# Nanobody design against a Paracoccaceae acetyltransferase

Target, an acetyltransferase from Paracoccaceae (possibly a single domain of it): MLRLFRAKIGRQVHIYPTVRITIPWNLKIGEFAAVGDRAILYALGTITIGARATVSQGAHICAGTHDLTDPARPLLKPPILIGEDAWVCADAFVGPGVTIGAGAILGARGVTMRDLPPGTRAAGNPARIIKGKQK

Starting binder, a nanobody (VHH) of 118 residues: QVQLVESGGGLVQPGGSLRLSCAASGFTFRLRAMNWYRQVPGQGLEWVTSILSSGSLYYADSVKGRFTVSRDNPKSTVSLQMNSLKPEDTGVYYCMALGPTPDGEDHWGQGTQVTVSS

Predicted structure:
Amino acid sequence: MLRLFRAKIGRQVHIYPTVRITIPWNLKIGEFAAVGDRAILYALGTITIGARATVSQGAHICAGTHDLTDPARPLLKPPILIGEDAWVCADAFVGPGVTIGAGAILGARGVTMRDLPPGTRAAGNPARIIKGKQK
Amino acid sequence: QVQLVESGGGLVQPGGSLRLSCAASGFTFRLRAMNWYRQVPGQGLEWVTSILSSGSLYYADSVKGRFTVSRDNPKSTVSLQMNSLKPEDTGVYYCMALGPTPDGEDHWGQGTQVTVSS
């Protein structure tokens, strides 16, 4: 389906039929990646999902915003990269221009407007690296 | 019982070198991404470096070219070679093993103090 709209979809990608995709030709998804039920891929800018990455159910990958410093409020389309082996957990939000590093985990309902370093975990709104147990 | 134990910290003059080690037990070490973080008292944790289970290496901009992370899977250890140390590298250095799943628990060491001072 998505290849008919010129999306770049790797081998053995699993995308739920309920996923909402704004502009399919701005989408690149690596092999073995998974996009879960009701996820939103708001691809005004390019969304790249690396090999074996998981974008879980209800997650929102938001590659679009407006420049509020300009009275005309022009549309900005900063790209988003979800690194290989990364995991954007259920109902999380990834803001425009953000890179989720390879193997990083953005916790459920986590909201990040900043890059996450590879191999790390962040959670909360705004998402932060948390040492020790959350109560 | 999971355990991560850092060692190798100490006092060193600017420009000096230290090698930190983190010994792991109680989990399947070779499958985990391993991280080093540091903490200056009264400030949040700062990510320093990651070494993924694949062997891929990543460094914070502030330490690139000076620090080298490595892992020894048979010995379940991760090491951090720190060269050309600066006073701003002072802090408690923590080893962290990333949890294997979205709700899996991360494991943290107790930390080792690094002090860079004249």
């Amino acid at each position: 389906m998505l290849r008919l709209f010129r999306a770049k979809i790797g081998r053995q990608v699993h995308i739920y039929p309920t996923v909402r995709i704004t502009i399919p030709w701005n989408l690149k998804i690596g092999e073995f990646a998974a996009v879960g039920d009701r996820a939103i891929l708001y691809a005004l800018g390019t969304i790249t999902i690396g090999a074996r990455a998981t974008v879980s159910q209800g997650a929102h990958i938001c590659a679009g915003t407006h420049d509020l410093t300009d009275p005309a409020r022009p549309l900005l389309k900063p790209p988003i990269l979800i690194g290989e082996d990364a995991w954007v957990c259920a109902d999380a939000f990834v803001g425009p221009g953000v890179t989720i590093g390879a193997g990083a985990i953005l916790g459920a309902r986590g909201v990040t407007m900043r890059d996450l370093p590879p191999g790390t975990r962040a959670a909360g709104n705004p998402a932060r690296i948390i040492k020790g147990k959350q109560k | 019982q999971v355990q991560l134990v850092e060692s190798g910290g100490g006092l060193v003059q600017p420009g000096g070198s230290l090698r930190l080690s983190c010994a792991a037990s109680g989990f399947t070490f070779r499958l985990r991404a391993m991280n080093w973080y540091r903490q200056v008292p009264g400030q949040g944790l700062e990510w320093v470096t990651s070494i993924l289970s694949s062997g891929s290496l990543y460094y914070a901009d502030s330490v690139k070219g000076r620090f080298t992370v490595s892992r020894d899977n048979p010995k379940s250890t991760v090491s951090l070679q720190m060269n050309s140390l600066k006073p701003e590298d002072t802090g408690v250095y923590y080893c962290m093993a990333l949890g294997p799943t979205p709700d899996g628990e991360d494991h943290w060491g107790q930390g080792t103090q690094v002090t860079v001072s004249s």

The site lay in loops of the target, centred on the stretch from Pro117 to Arg121. Around it were Trp87, Cys89, Ala102, Gly103, Ile105 and the tail from Ile129 onward. Residues are numbered sequentially along each chain, not by an antibody scheme.

All structures and binding effects here were computed, and would need confirming by experiment. Each design made one swap in the incumbent, the best design up to that point, and was compared with it.

## CDR2 beside the target's Pro118

As a result of changing serine 50 to alanine in CDR2, predicted affinity was lost. Ser50 had hydrogen-bonded to the backbone of the target's Pro118, whereas alanine, lacking the hydroxyl, only grazed Pro118 and Gly119. The binder's Trp47 picked up a bond to the Pro118 backbone and its Glu105 met the target's Lys133, but these apparently did not compensate. Ser50 stayed.

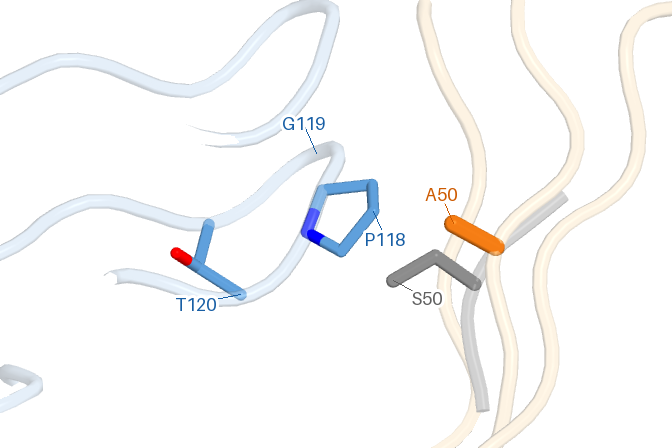
Serine 50 to alanine beside the target's Pro118, Gly119 and Thr120, with the old side chain gray, the new one orange and the target's residues blue. Here and below, any dashes link polar atoms that lie close in one sampled model; the text counts only contacts that most of the models share.

With tyrosine 58 changed to leucine, also in CDR2, the modelled complex seemed far more loosely bound. Tyr58 had rested against the target's Pro118, and the variant could not be placed on the target with confidence. A branched side chain may fit poorly where a flat ring had been, but there were no reliable new contacts to show the cause. The swap was dropped.

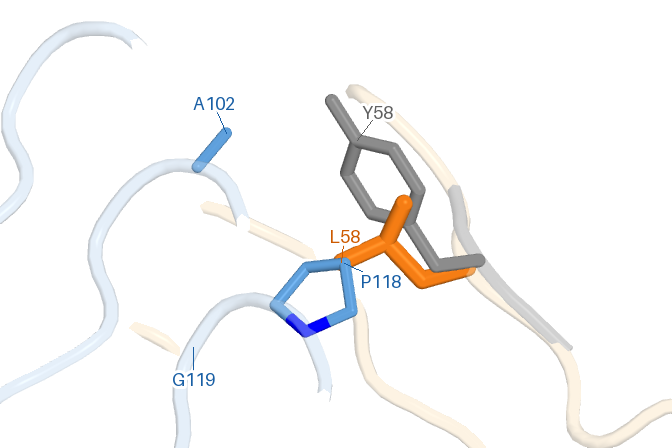
Tyrosine 58 to leucine, laid onto the earlier design's pose, with the target's Ala102, Pro118 and Gly119.

Mutating serine 50 to phenylalanine diminished predicted binding. The ring lay against the target's Gly103, Pro118 and Gly119, but could not make the serine's hydrogen bond. Elsewhere, the binder's Tyr37, Trp47 and Tyr58 gained hydrogen bonds to the target's Thr120, Pro118 backbone and Glu84, respectively. Meanwhile its Trp47 lost its packing on Thr120, Leu52 left Ala102, and Tyr94 left Lys131.

The extra bulk seemed to have shifted the interface. Since both a small and a large nonpolar residue had fallen short, the missing hydroxyl was the likeliest shared cause, and Ser50 again stayed.

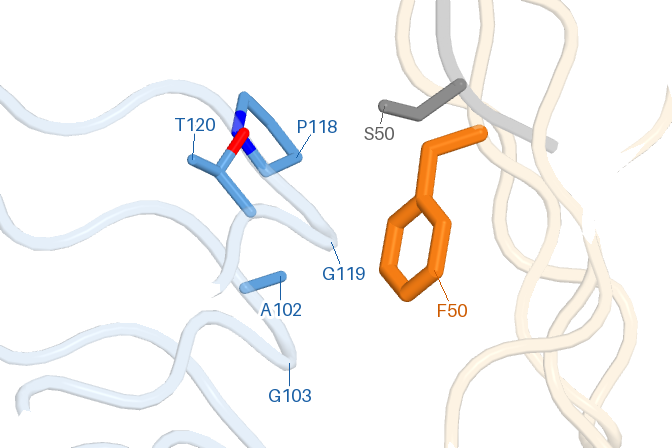
Serine 50 to phenylalanine, with the target's Ala102, Gly103, Pro118, Gly119 and Thr120.

## CDR3 around the target's Arg121

For aspartate 106 to methionine in CDR3, the computed binding outlook was strongly negative. Asp106 had lain against the target's Arg121 and formed a salt bridge with it, and the variant had no dependable bound arrangement. Methionine can offer nonpolar surface but cannot balance an arginine's positive charge, so losing the ion pair was a plausible explanation. Asp106 was retained.

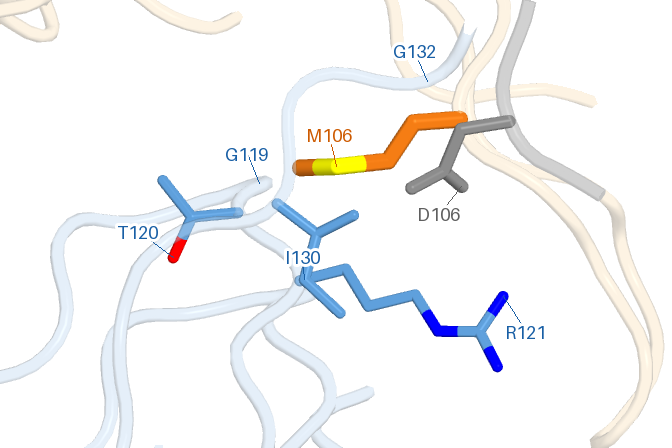
Aspartate 106 to methionine, with the target's Gly119, Thr120, Arg121, Ile130 and Gly132.

Next to the incumbent, the design changing glycine 104 to glutamate was predicted to bind better. This CDR3 position hydrogen-bonded to the target's Arg121 through its backbone both before and after, and the glutamate side chain made no contact of its own. The gain appeared nearby, where the binder's Pro102 now touched the target's Ile105. Replacing a flexible glycine may have steadied the loop, and a negative charge may suit the neighbourhood of an arginine. This design became the incumbent.

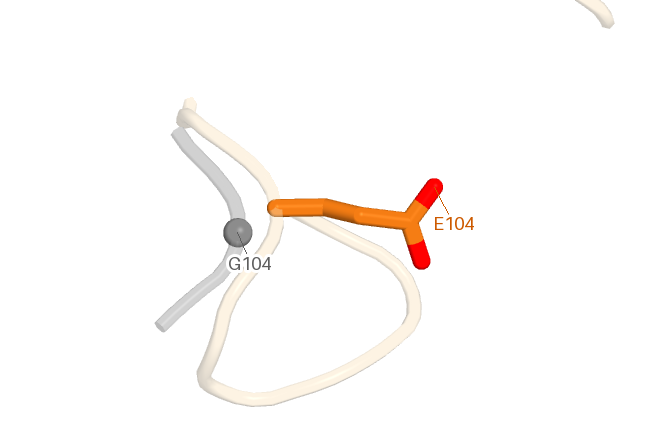
Glycine 104 to glutamate, with no target residue near enough to be drawn.

In summary, proline 102 to tryptophan was a large predicted setback. In CDR3, Pro102 had nestled against the target's Trp87, Cys89 and Ile105 while its backbone bonded to Arg121. With tryptophan, the model found no convincing way to dock the binder. Proline is compact and restricts the backbone, so the swap probably disturbed both the fit and the loop's shape. It was not kept.

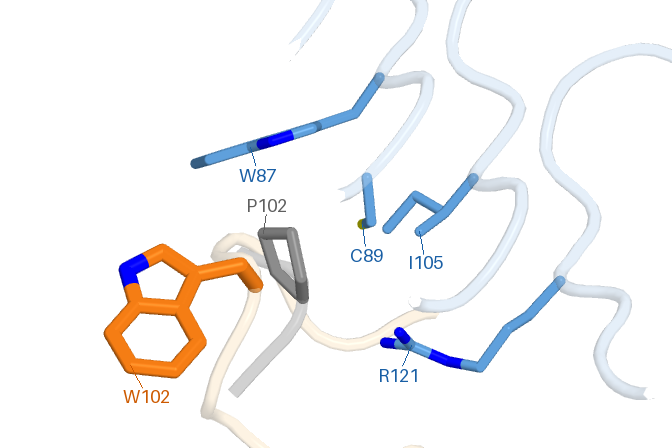
Proline 102 to tryptophan, with the target's Trp87, Cys89, Ile105 and Arg121.

## CDR1 and CDR2 at the target's Pro118 and Gly119

As a result of changing tyrosine 58 to phenylalanine, predicted affinity was gained. The ring sat on the target's Pro118 just as before, and the only chemical difference was the loss of the hydroxyl. That group had made no hydrogen bond to the target in the incumbent and may have been dispensable, though the contacts did not explain why removing it helped. Phe58 joined Glu104 in the new incumbent.

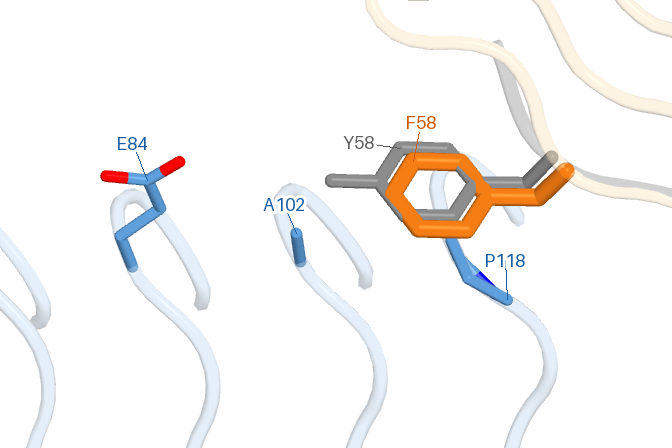
Tyrosine 58 to phenylalanine, with the target's Glu84, Ala102 and Pro118.

With asparagine 35 changed to proline in CDR1, the modelled complex seemed more tightly bound. Asn35 had hydrogen-bonded to the backbone of the target's Gly119, while proline only brushed Gly119 and Thr120. The contacts therefore did not account for the gain. A smaller, rigid residue may have let the surfaces settle together, and the asparagine's bond was evidently expendable in the model. Pro35 was carried forward with Phe58 and Glu104.

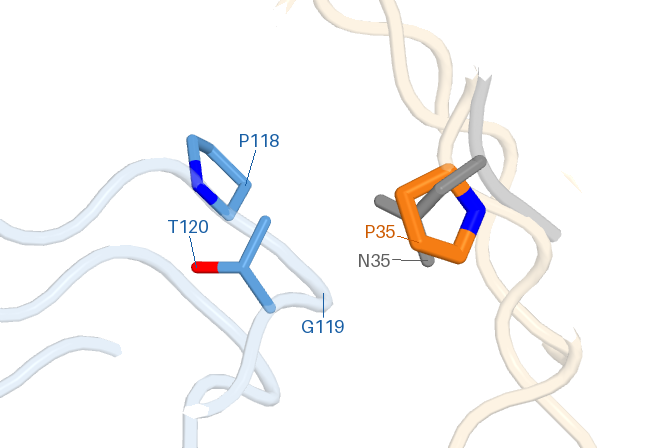
Asparagine 35 to proline, with the target's Pro118, Gly119 and Thr120.

Mutating phenylalanine 58 to tryptophan roughly preserved predicted binding. The larger ring kept the contact with the target's Pro118 and also reached Ala102. The added surface brought no clear benefit, suggesting that this position had room to spare but little to gain from filling it. The incumbent kept Phe58.

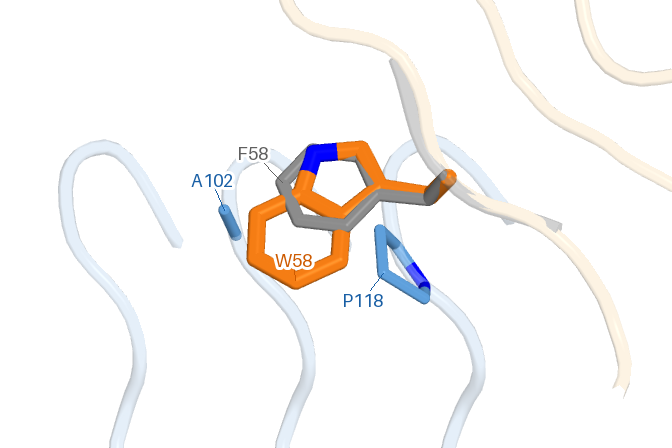
Phenylalanine 58 to tryptophan, with the target's Ala102 and Pro118.

## The centre of the site and its edges

For leucine 98 to aspartate in CDR3, the computed outlook was sharply negative. Leu98 had sat among the target's Ile105, Gly119, Thr120 and Arg121, and the variant yielded no trustworthy complex. Although aspartate can pair with arginine, here it probably removed central hydrophobic packing and put a charge where shedding water would be costly. Leu98 remained.

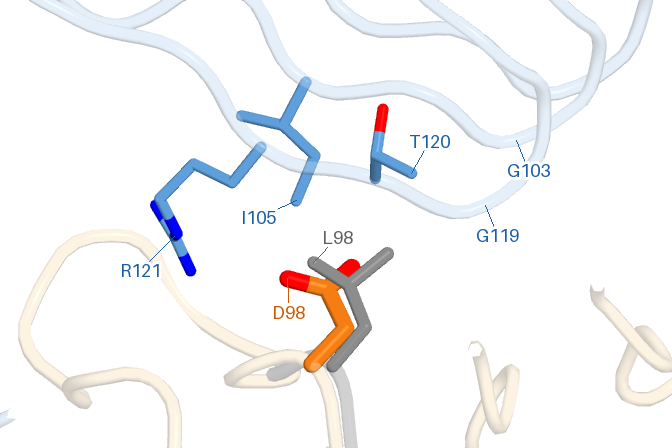
Leucine 98 to aspartate, laid onto the earlier design's pose, with the target's Gly103, Ile105, Gly119, Thr120 and Arg121.

Next to the incumbent, the design changing serine 50 to threonine was predicted to bind about equally well. Threonine kept the hydrogen bond to the backbone of the target's Pro118 and added some packing on that residue. Set beside alanine and phenylalanine, this supported the inference that the hydroxyl was what mattered at position 50. With no clear gain, serine stayed.

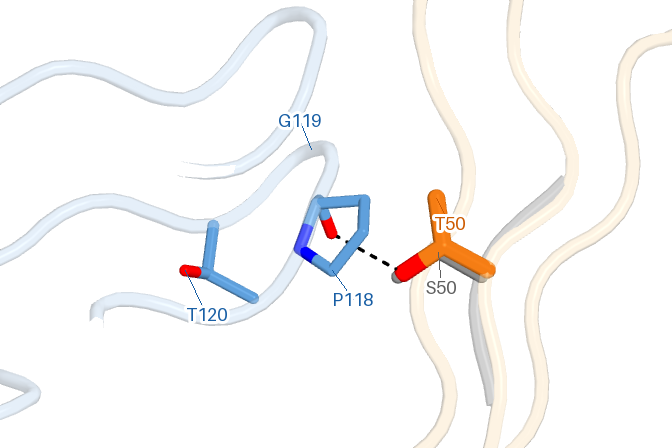
Serine 50 to threonine, with the target's Pro118, Gly119 and Thr120.

In summary, glycine 99 to tyrosine in CDR3 was a major predicted setback. Gly99 had made only glancing contact with the target's Ile105 and Arg121. In the variant, the backbones of the binder's Tyr99 and Thr101 bonded to Arg121, but those of Pro102 and Glu104 no longer did, and Pro102 came away from the target's Ile105. The loop appeared to have rearranged, perhaps because it needed glycine's small size or backbone freedom. Gly99 was kept.

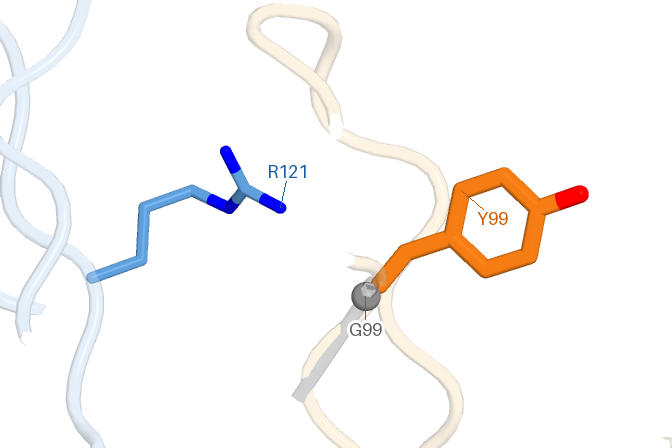
Glycine 99 to tyrosine, with the target's Arg121.

As a result of changing proline 102 to tryptophan, this time with Pro35 and Phe58 present, predicted affinity was lost. Tryptophan touched the target's Trp87 but gave up the proline's contacts with Cys89 and Ile105 and its backbone bond to Arg121. The binder's Gly99 bonded to Arg121 instead. The drop was milder than before, but again suggested that the large ring could not sit where proline did. Pro102 stayed.

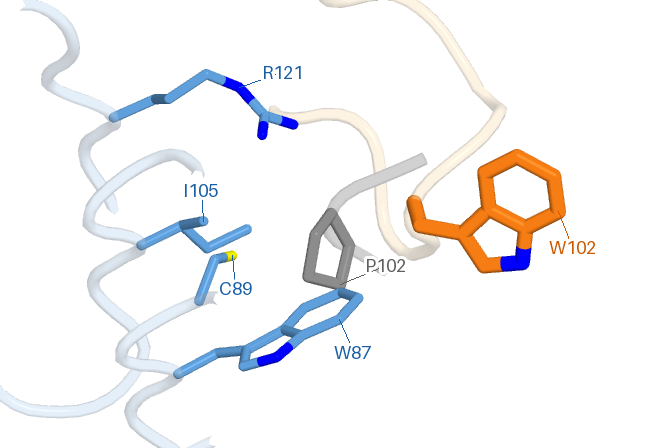
Proline 102 to tryptophan in the later incumbent, with the target's Trp87, Cys89, Ile105 and Arg121.

With phenylalanine 58 changed to serine, the modelled complex seemed about as tightly bound. Serine still touched the target's Pro118, as the binder's Leu52 now did too, and the binder's Asp106 gained packing and a hydrogen bond with the target's Gln134. These additions may have offset the loss of the ring. An aromatic residue was thus not essential here, leaving the leucine result, obtained in the starting design, unexplained. Phe58 remained.

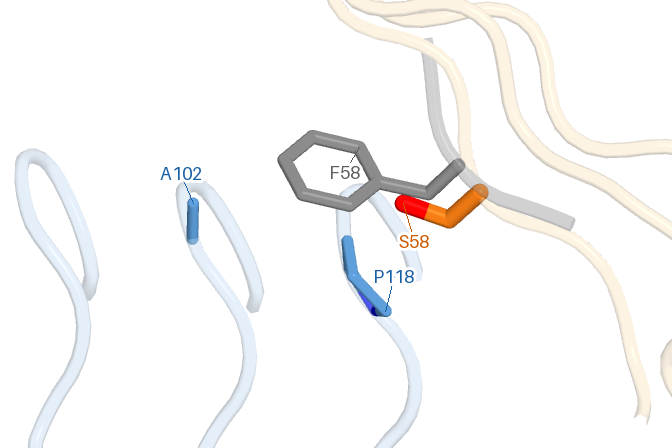
Phenylalanine 58 to serine, with the target's Ala102 and Pro118.

Mutating threonine 101 to isoleucine in CDR3 left predicted binding essentially preserved. Thr101 had only skimmed the target's Ile105 and Arg121, and isoleucine did the same while also brushing Trp87. The side chain was probably too peripheral for its polarity to matter, and the incumbent was unchanged.

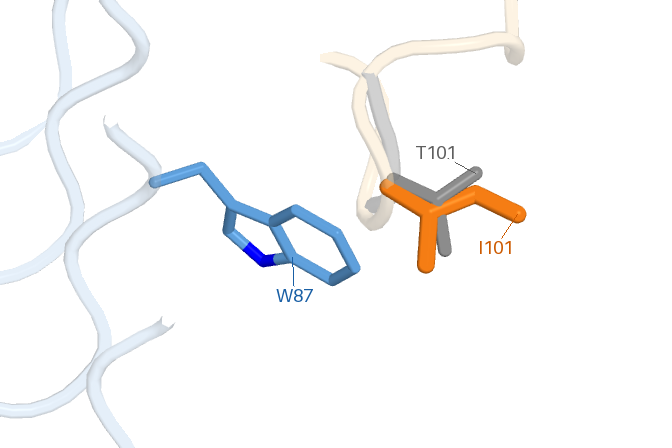
Threonine 101 to isoleucine, with the target's Trp87.

## The whole interface

The best design combined glycine 104 to glutamate, tyrosine 58 to phenylalanine and asparagine 35 to proline. It was predicted to bind far better than the start, with a confidently modelled interface.

Its sequence: QVQLVESGGGLVQPGGSLRLSCAASGFTFRLRAMPWYRQVPGQGLEWVTSILSSGSLFYADSVKGRFTVSRDNPKSTVSLQMNSLKPEDTGVYYCMALGPTPDEEDHWGQGTQVTVSS

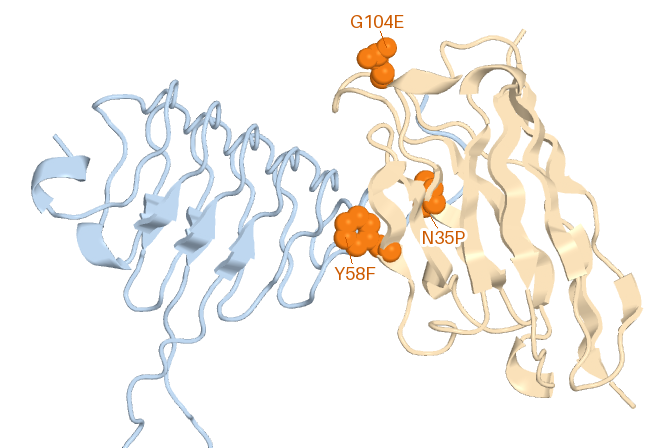
The whole final complex, with the target pale blue, the binder pale orange and the side chains that differ from the start as orange spheres.

## What the target wants from a binder

The predictions favored a CDR3 fitted closely around the target's Arg121. That meant hydrophobic Leu98 at the centre, glycine at 99, compact Pro102 against the target's Trp87, Cys89 and Ile105, and acidic Asp106 for the salt bridge. Glutamate was preferred to glycine at 104, probably for indirect reasons, while 101 accepted threonine or isoleucine.

Near the target's Pro118 and Gly119, they favored a small hydroxyl-bearing residue at binder position 50 and proline over asparagine at 35. At 58, phenylalanine outperformed tyrosine, and tryptophan and serine roughly matched it. The binder's framework residues completed the modelled interface, though none was varied: Trp47 lay on the target's Pro117, Pro118 and Thr120, and Tyr37, Leu45, Tyr94 and Trp108 covered Ile129 and Lys131 between them.

The changes to avoid, by these predictions, were losing the hydroxyl at 50, placing leucine at 58, putting an acid at 98, removing the acid at 106, and forcing a large ring into 99 or 102.